Mutating a minibinder against a SoxY domain protein

Our target was an Ig-like SoxY domain-containing protein from Gammaproteobacteria, with this sequence: MNRRNFLKKSFLTAAVFATTASLLVIPKKTFAAWPKKSFDITDLGESIKSVYGHNDTTETTKVKLKAPDIAENGAIVPINIKTSLKNVESIMLFIENNPQPLSSGYNLTSKSVPSIGTRVKMGKTSNVIAAVKSDGKVYTASKEVKVTIGGCGG

We began with this 65-residue minibinder: ELRVTYTFTEDSDGNATLTITFEDKDDPSKKDTLEITFNALYDWSGMEVYQNFDGKAFPITLERQ

The predicted pose of the binder on its target:
């Protein structure tokens, strides 16, 4: 099997690449519908509703969202999310003014530490919203990140 | 049509970095890299990652071998 060239389409059951003995990357959904359609949605409220089945969220300081005030390069905006909430099921990252607000998502296990660092693309100035599902409830924190002209969208 | 490669590194303190590169084989300008950091001392097997790439979602599940 060719480790680097296993995908022929954007189909989600793609084969596995392993770079170490400790990691196996596979597309897997053990139950609930995976949120493929959520990534196609262009409205923030609808994208949240698609992910969770509702858009009832609560802002809290227990979700810690770290992001720059100003991004000089909208193509690589660093985001860190962590939380003191218990029983974290998932962390989702939305960029309100992107063409598709749902940027990335992380379904955690009960033993995972709810602390994720990543980088996102922002085409223009936007609120960045971290949504954390804990004990079946969705909690958020948001921060506006200003993108200079000529960033990702150029 | 979509090439996916990744690297995974972990230090002795459990700081892990997963870098996933997505590349459209028919259009090299459609390339993106997702970098994720997390603590791998915890059981991260079964964690699912979803990324928007060119309007398409690309789900990945991490499994410890």
């Amino acid at each position: 099997m060719n480790r680097r060239n296993f995908l022929k389409k954007s189909f989600l059951t793609a084969a596995v690449f392993a770079t170490t003995a400790s990691l196996l990357v596979i597309p897997k959904k053990t139950f609930a519908a995976w949120p493929k359609k959520s990534f196609d949605i262009t409205d923030l409220g609808e994208s949240i509703k698609s992910v969770y089945g509702h858009n009832d969220t609560t802002e809290t300081t227990k979700v810690k969202l770290k992001a720059p005030d100003i991004a000089e390069n909208g193509a690589i905006v660093p985001i860190n999310i962590k939380t003191s909430l218990k029983n974290v099921e998932s962390i989702m990252l939305f960029i309100e003014n992107n063409p598709q607000p749902l940027s990335s998502g992380y379904n955690l296990t009960s033993k995972s530490v709810p602390s994720i660092g990543t980088r996102v693309k922002m085409g223009k100035t936007s609120n960045v919203i971290a949504a954390v599902k804990s004990d079946g409830k969705v909690y958020t924190a948001s921060k506006e990140v200003k993108v200079t002209i000529g960033g990702c969208g150029g | 049509e979509l090439r996916v490669t990744y690297t995974f590194t972990e230090d002795s303190d459990g700081n892990a970095t997963l870098t996933i590169t997505f590349e459209d084989k028919d259009d090299p300008s459609k390339k993106d890299t997702l970098e994720i950091t997390f603590n791998a001392l915890y059981d991260w097997s079964g964690m699912e990652v979803y990324q928007n790439f060119d309007g398409k979602a690309f789900p990945i599940t991490l499994e410890r071998q």

Every structure and binding effect described here came from computation, not from measurement. At the site, binder strands 3 and 4 paired with target strands, around Gly117 and from Ser103 to Asn107. Binder side chains also covered the target's Trp34 and Phe39, while strands 1 and 5 met a largely hydrophobic target stretch from Phe17 to Ile26. Each step began from the best design so far, which we'll call the parent.

The first step was E35K+Q65L, and this variant was predicted to bind more weakly than the parent. Binder Glu35, in strand 3, had formed a salt bridge with target Arg119, and the terminal Gln65 had rested against target Leu23 and Leu24. Lysine might have been repelled by the arginine, but the variant had no reliable pose, and neither mutation could be blamed alone. We kept the starting design.

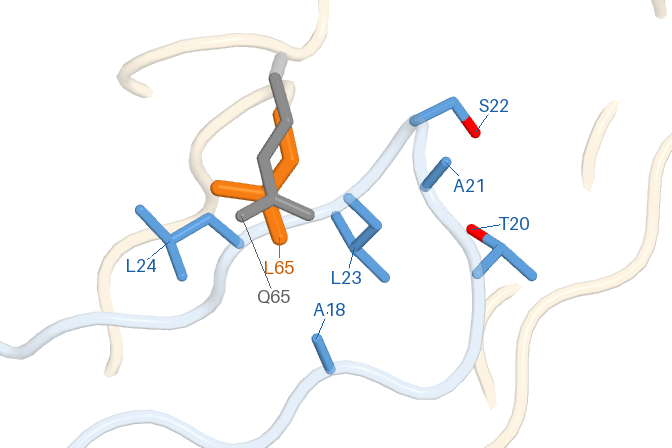
Q65L laid onto the parent's pose, with the old side chain gray, the new one orange, and target residues, including Leu23 and Leu24, blue. In every panel, a dashed line is a polar contact in that particular model; some don't hold up in repeat predictions, and the text doesn't count them.

Next, Y6F was expected to weaken the complex. Binder Tyr6, in strand 1, had nestled among target Phe17, Leu23 and Val25. Phenylalanine removed only the hydroxyl and would ordinarily suit such nonpolar neighbors, yet the binder could no longer be placed with confidence. The contacts didn't explain why, and tyrosine stayed.

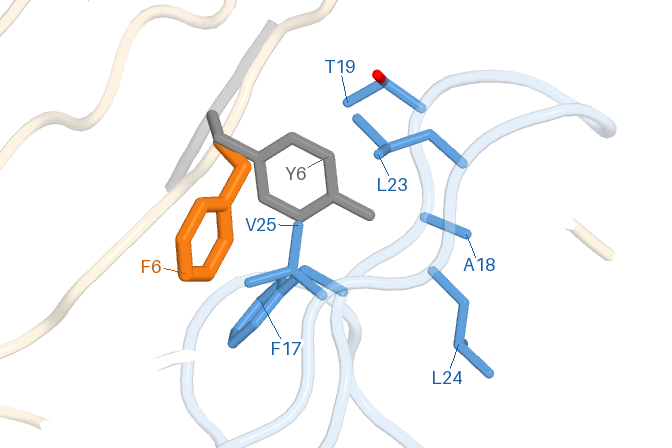
Y6F laid onto the parent's pose, near target Phe17, Leu23 and Val25.

Our model estimated that I36Y diminished binding. Binder Ile36, in strand 3, had packed against target Tyr106 and Ile116. The variant's placement was uncertain, so we could only infer that a bulky ring fitted poorly in that space. We kept isoleucine.

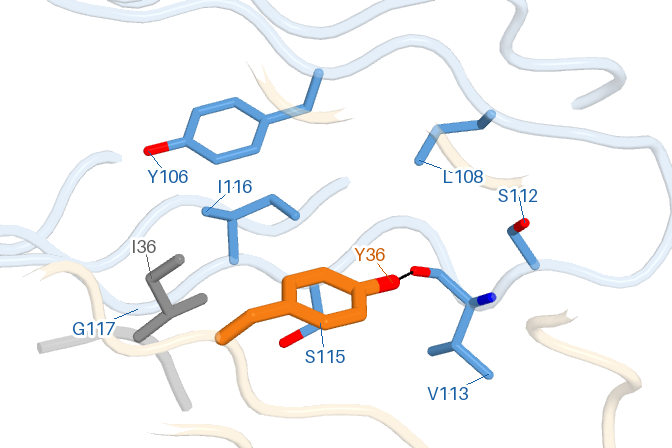
I36Y beside target Tyr106, Leu108 and Ile116.

The R3H variant was predicted to bind on par with the parent. Neither arginine nor histidine at this strand 1 position held a lasting contact with the target, which probably explained why the change in charge mattered little. The parent stood.

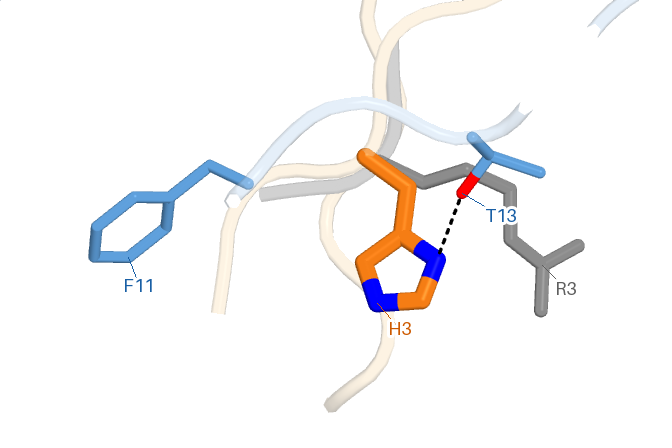
R3H near target Phe11 and Thr13, with the old binder laid onto the new pose.

Then came Y42W, which was expected to weaken the complex. Tyr42, in a binder loop, had leaned on target Val113, and with tryptophan no dependable arrangement emerged. Perhaps the larger ring system was awkward against that small hydrophobic contact. We retained tyrosine.

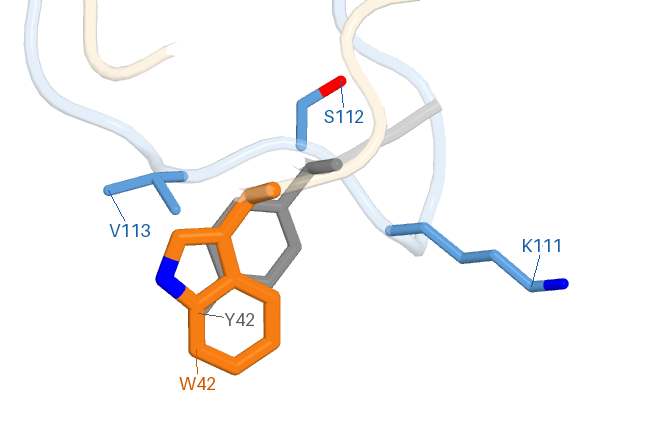
Y42W beside target Lys111, Ser112 and Val113.

For D43Q+E63Y, our model estimated diminished binding. Both positions lay in binder loops: Asp43 had sat against target Lys111, while Glu63 had shared a backbone hydrogen bond with target Leu24 and touched Ile26. Removing negative charge near a lysine could have hurt, but the pose was unresolved and the mutations' effects couldn't be separated. Neither went forward.

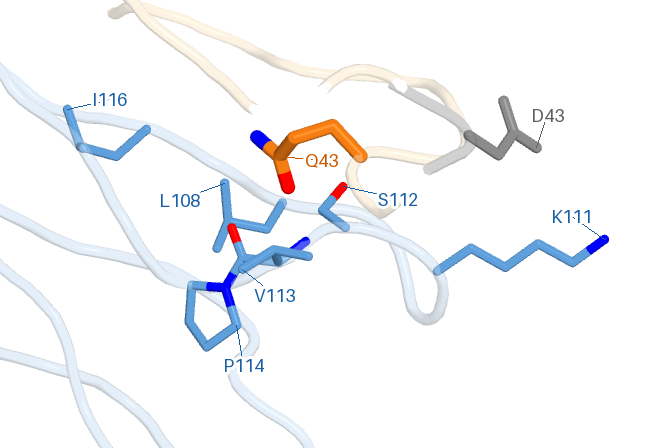
D43Q laid onto the parent's pose, near target Lys111 and Val113.

The E48D variant was predicted to show weaker binding than the parent. Binder Glu48, in strand 4, had held target Asn107 through backbone pairing, further hydrogen bonding and packing. Aspartate kept the charge but was one carbon shorter, suggesting that reach mattered, although we had no trustworthy pose to check. Glutamate stayed.

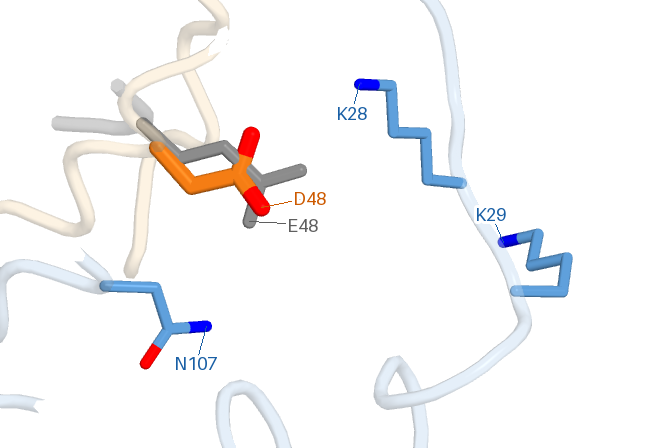
E48D with target Asn107, Lys28 and Lys29.

In the next step, V4D was expected to weaken the complex. Binder Val4 had no persistent target contact, and the variant found no convincing placement, so contacts offered no explanation. Valine favors strands far more than aspartate does, and the mutation may have unsettled strand 1 itself. We dropped it.

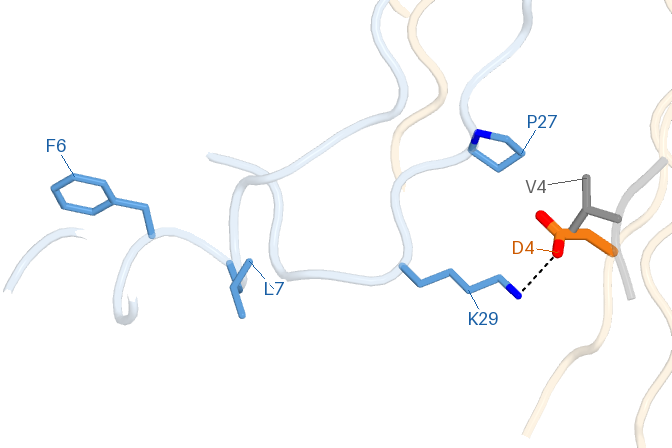
V4D with target Phe6, Leu7, Pro27 and Lys29.

Our model estimated that Y50R reduced binding. Binder Tyr50, in strand 4, had packed against target Trp34 and Phe39 while its backbone paired with Gly105. With arginine, the binder's position became doubtful. A flexible, charged side chain was presumably a poor substitute for a ring in this aromatic cluster, and we kept the parent.

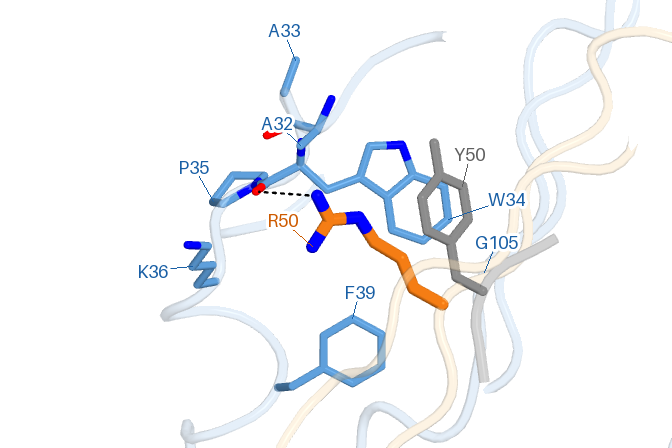
Y50R beside target Trp34, Phe39 and Gly105.

The E35H variant was predicted to bind about as well as the parent. Binder Glu35 had made the salt bridge to target Arg119 and a backbone hydrogen bond to Thr118, whereas histidine held no stable contact. The pose shifted, and binder Thr37 lost its backbone pairing with target Gly117. Apparently the design could do without those interactions, but with no gain, we left the parent in place.

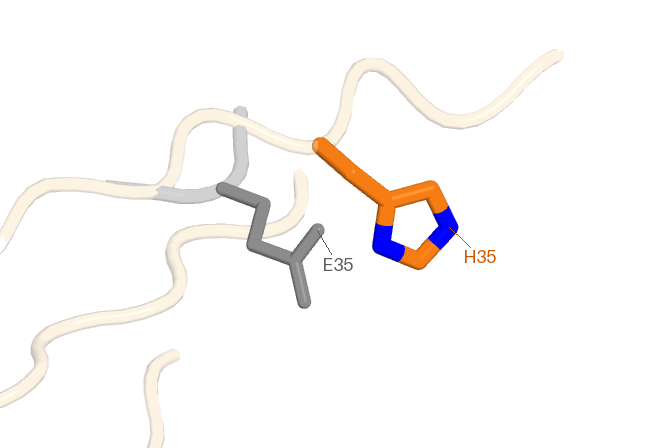
E35H with the old binder laid onto the new pose and no target residue close enough to draw.

Moving on, F8P was expected to weaken the complex. Binder Phe8, in strand 1, had made a backbone hydrogen bond to target Thr19 and lain against Leu23. Proline lacks an amide hydrogen and might have distorted the strand here, though the variant's pose was too uncertain to tell. We set it aside.

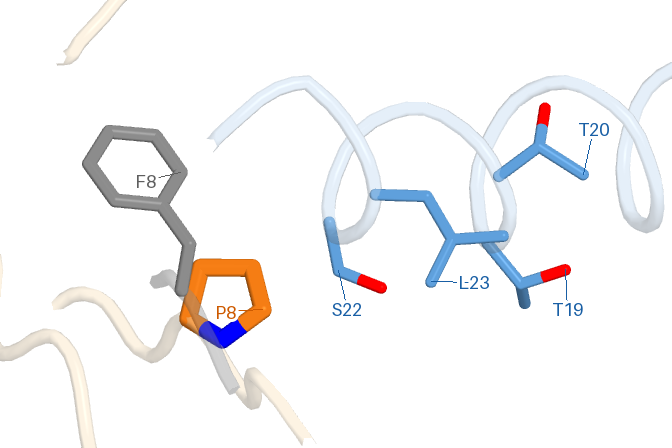
F8P near target Thr19 and Leu23.

Our model estimated that P59R boosted binding. Binder Pro59, in strand 5, had only grazed target Pro27, but arginine packed against target Lys28 and Trp34. Its long chain and flat, charged tip are well suited to an aromatic ring, which plausibly explained the gain. The binder also shifted, and its Asn52 lost hydrogen bonds to target Leu102 and Ser103. This variant became the parent.

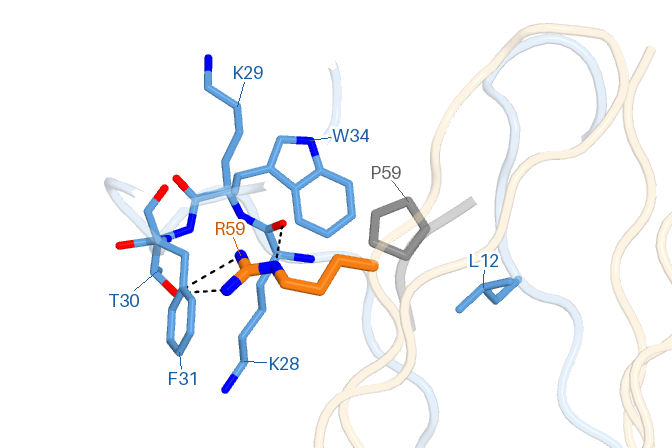
P59R with target Lys28, Phe31 and Trp34.

The L2D+E35I variant was predicted to match this new parent in binding. Binder position 2, in strand 1, had no regular target contact before or after. At position 35, despite a shifted pose, isoleucine kept the backbone hydrogen bond to target Thr118 and replaced the Arg119 salt bridge with packing. That again suggested the negative charge was dispensable. Neither mutation was carried forward.

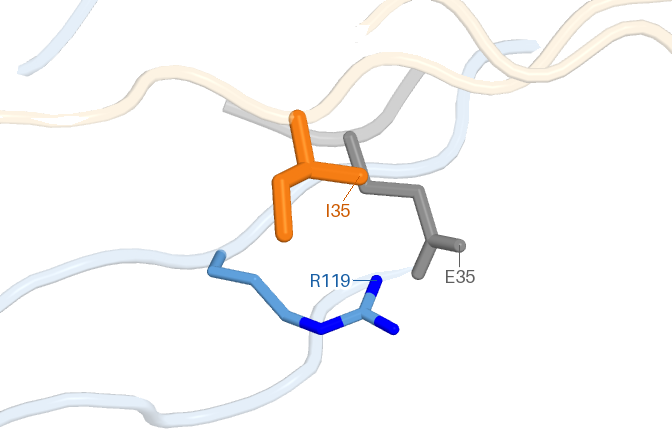
E35I beside target Arg119.

Next, E63D was expected to leave the strength of the complex about unchanged. In this parent, binder Glu63 only skimmed target Ser22, Leu23, Leu24 and Ile26. After a shift in pose, aspartate merely brushed target Phe11. One marginal contact seemed as good as another, and we kept glutamate.

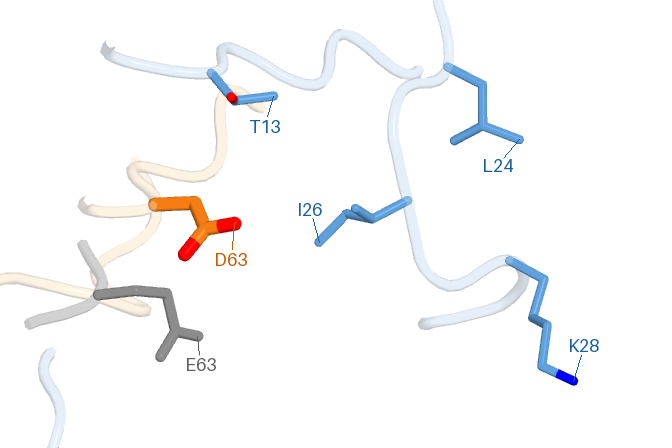
E63D with target Thr13, Leu24, Ile26 and Lys28.

Our model estimated that I36A did not appreciably change binding. Binder Ile36 had packed against target Tyr106, while alanine scarcely reached Tyr106 and Gly117. As the binder moved, its Met47 exchanged target Ile116 for Ser112, and its Tyr42 left Val113. Taken with I36Y, this suggested that the position tolerated shrinking better than enlarging. The parent stayed.

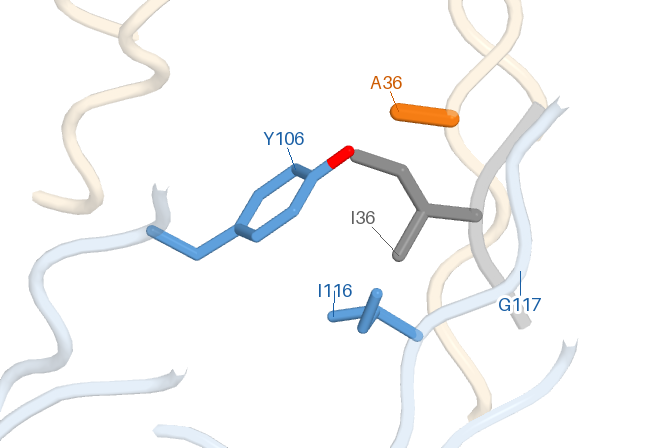
I36A beside target Tyr106, Ile116 and Gly117.

The W44R variant was predicted to bind more weakly than the parent. Trp44, in a binder loop, had lightly touched target Leu23, and arginine found no consistent partner. The pose changed, restoring binder Asn52's backbone pairing with target Ser103, but separating binder Tyr42 from Val113 and breaking the bond from Glu35 to target Thr118. The cost may therefore have been indirect. We discarded the mutation.

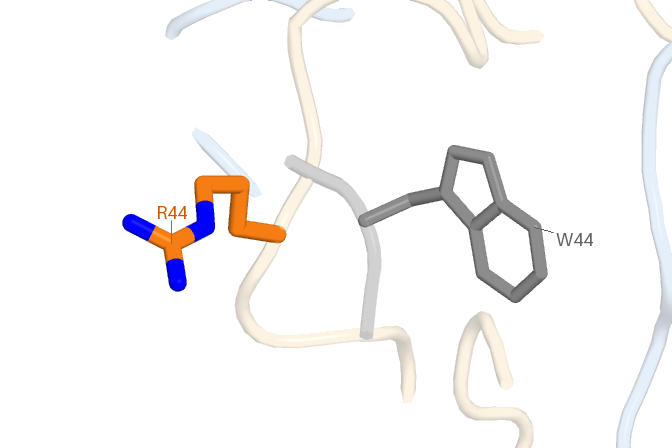
W44R with the old binder laid onto the new pose and no target residue within drawing distance.

At the same position, W44Y was expected to strengthen the complex. A glancing contact with target Leu23 gave way to a glancing one with Ser22, so contacts didn't account for the gain. Perhaps a smaller, neutral aromatic suited this loop better than either tryptophan or arginine. Tyr44 joined Arg59 in the parent.

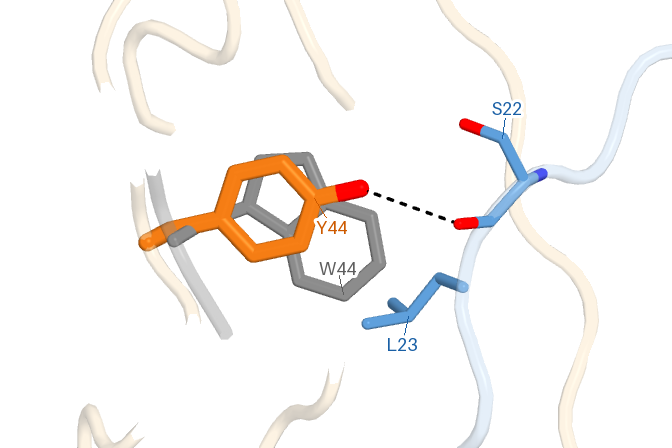
W44Y near target Ser22 and Leu23.

For F8I+E35P, our model estimated a large boost in binding. Binder Phe8 had by now been resting on target Ala21, and isoleucine made no lasting contact. At position 35, proline gave up the salt bridge and the hydrogen bond to target Thr118, packing against Arg119 instead. In the shifted pose, binder Leu34 also met Arg119, while binder Asp43 left target Lys111. Nonpolar packing along the arginine may have helped, but this step alone couldn't divide the credit. Both mutations entered the parent.

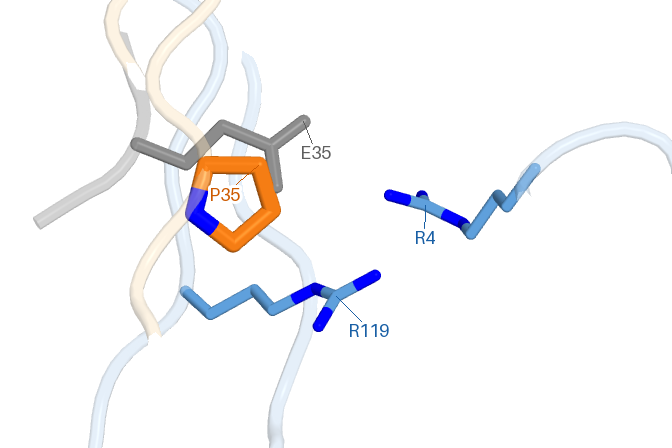
E35P with target Arg4 and Arg119.

The P35V variant was predicted to bind far more weakly than the parent. Valine still touched target Arg119 and recovered the backbone hydrogen bond to Thr118, and binder Ile36 regained target Ile116. But the pose shifted, and binder Leu34 came away from Arg119. Since Ile8 was present in both designs, the comparison pointed to proline itself, whose ring may have shaped the backbone to present Leu34. We kept proline.

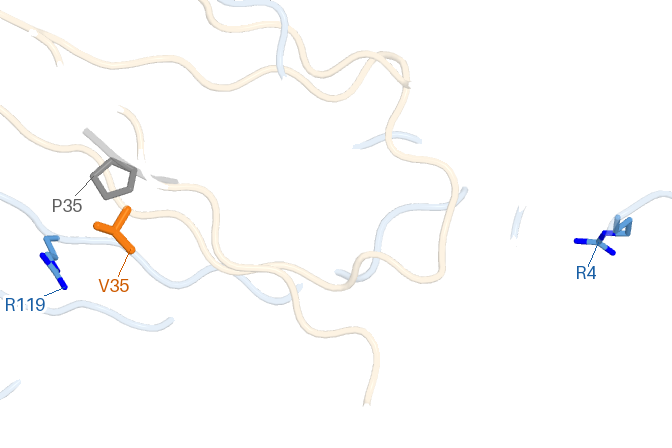
P35V with target Arg4 and Arg119.

The best design overall thus carried F8I+E35P+W44Y+P59R. It had a confidently modelled interface and was predicted to bind far better than the starting design. Its sequence was: ELRVTYTITEDSDGNATLTITFEDKDDPSKKDTLPITFNALYDYSGMEVYQNFDGKAFRITLERQ

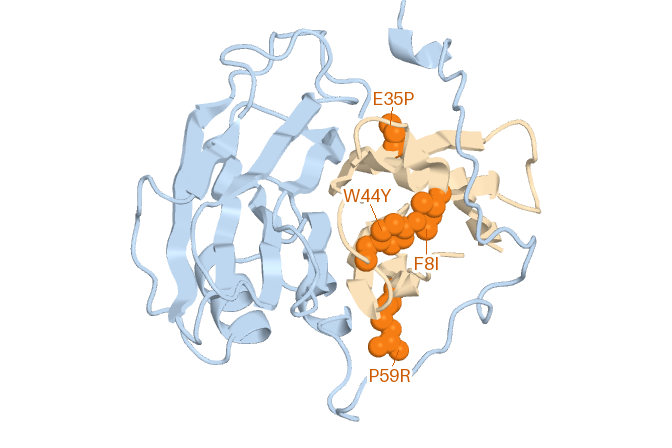
The whole final complex, with the target pale blue, the binder pale orange, and side chains that differ from the start as orange spheres.

So what did this target want from a binder? The predictions favored paired strands, with binder Thr37, Glu48 and Tyr50 bonded to the backbone of target Gly117, Asn107 and Gly105, respectively. They favored glutamate's length at 48 and an aromatic ring at 50, set against target Trp34 and Phe39. Binder Asn52, Ala57 and a long arginine at 59 helped cover that patch. Nearby, binder Ile36 and Val49 met target Tyr106, Met47 met target Leu108, and Tyr42 met target Val113, although positions 47, 49, 52 and 57 were never varied.

Opposite target Arg119, the predictions favored proline at binder position 35 beside Leu34, with no need for a salt bridge, and at 44 they preferred tyrosine. They argued against larger rings at 36 and 42, arginine at 44 or 50, and valine in place of Pro35. They also advised care in strand 1, where aspartate at 4, phenylalanine at 6 and proline at 8 each lowered the starting design's predicted binding.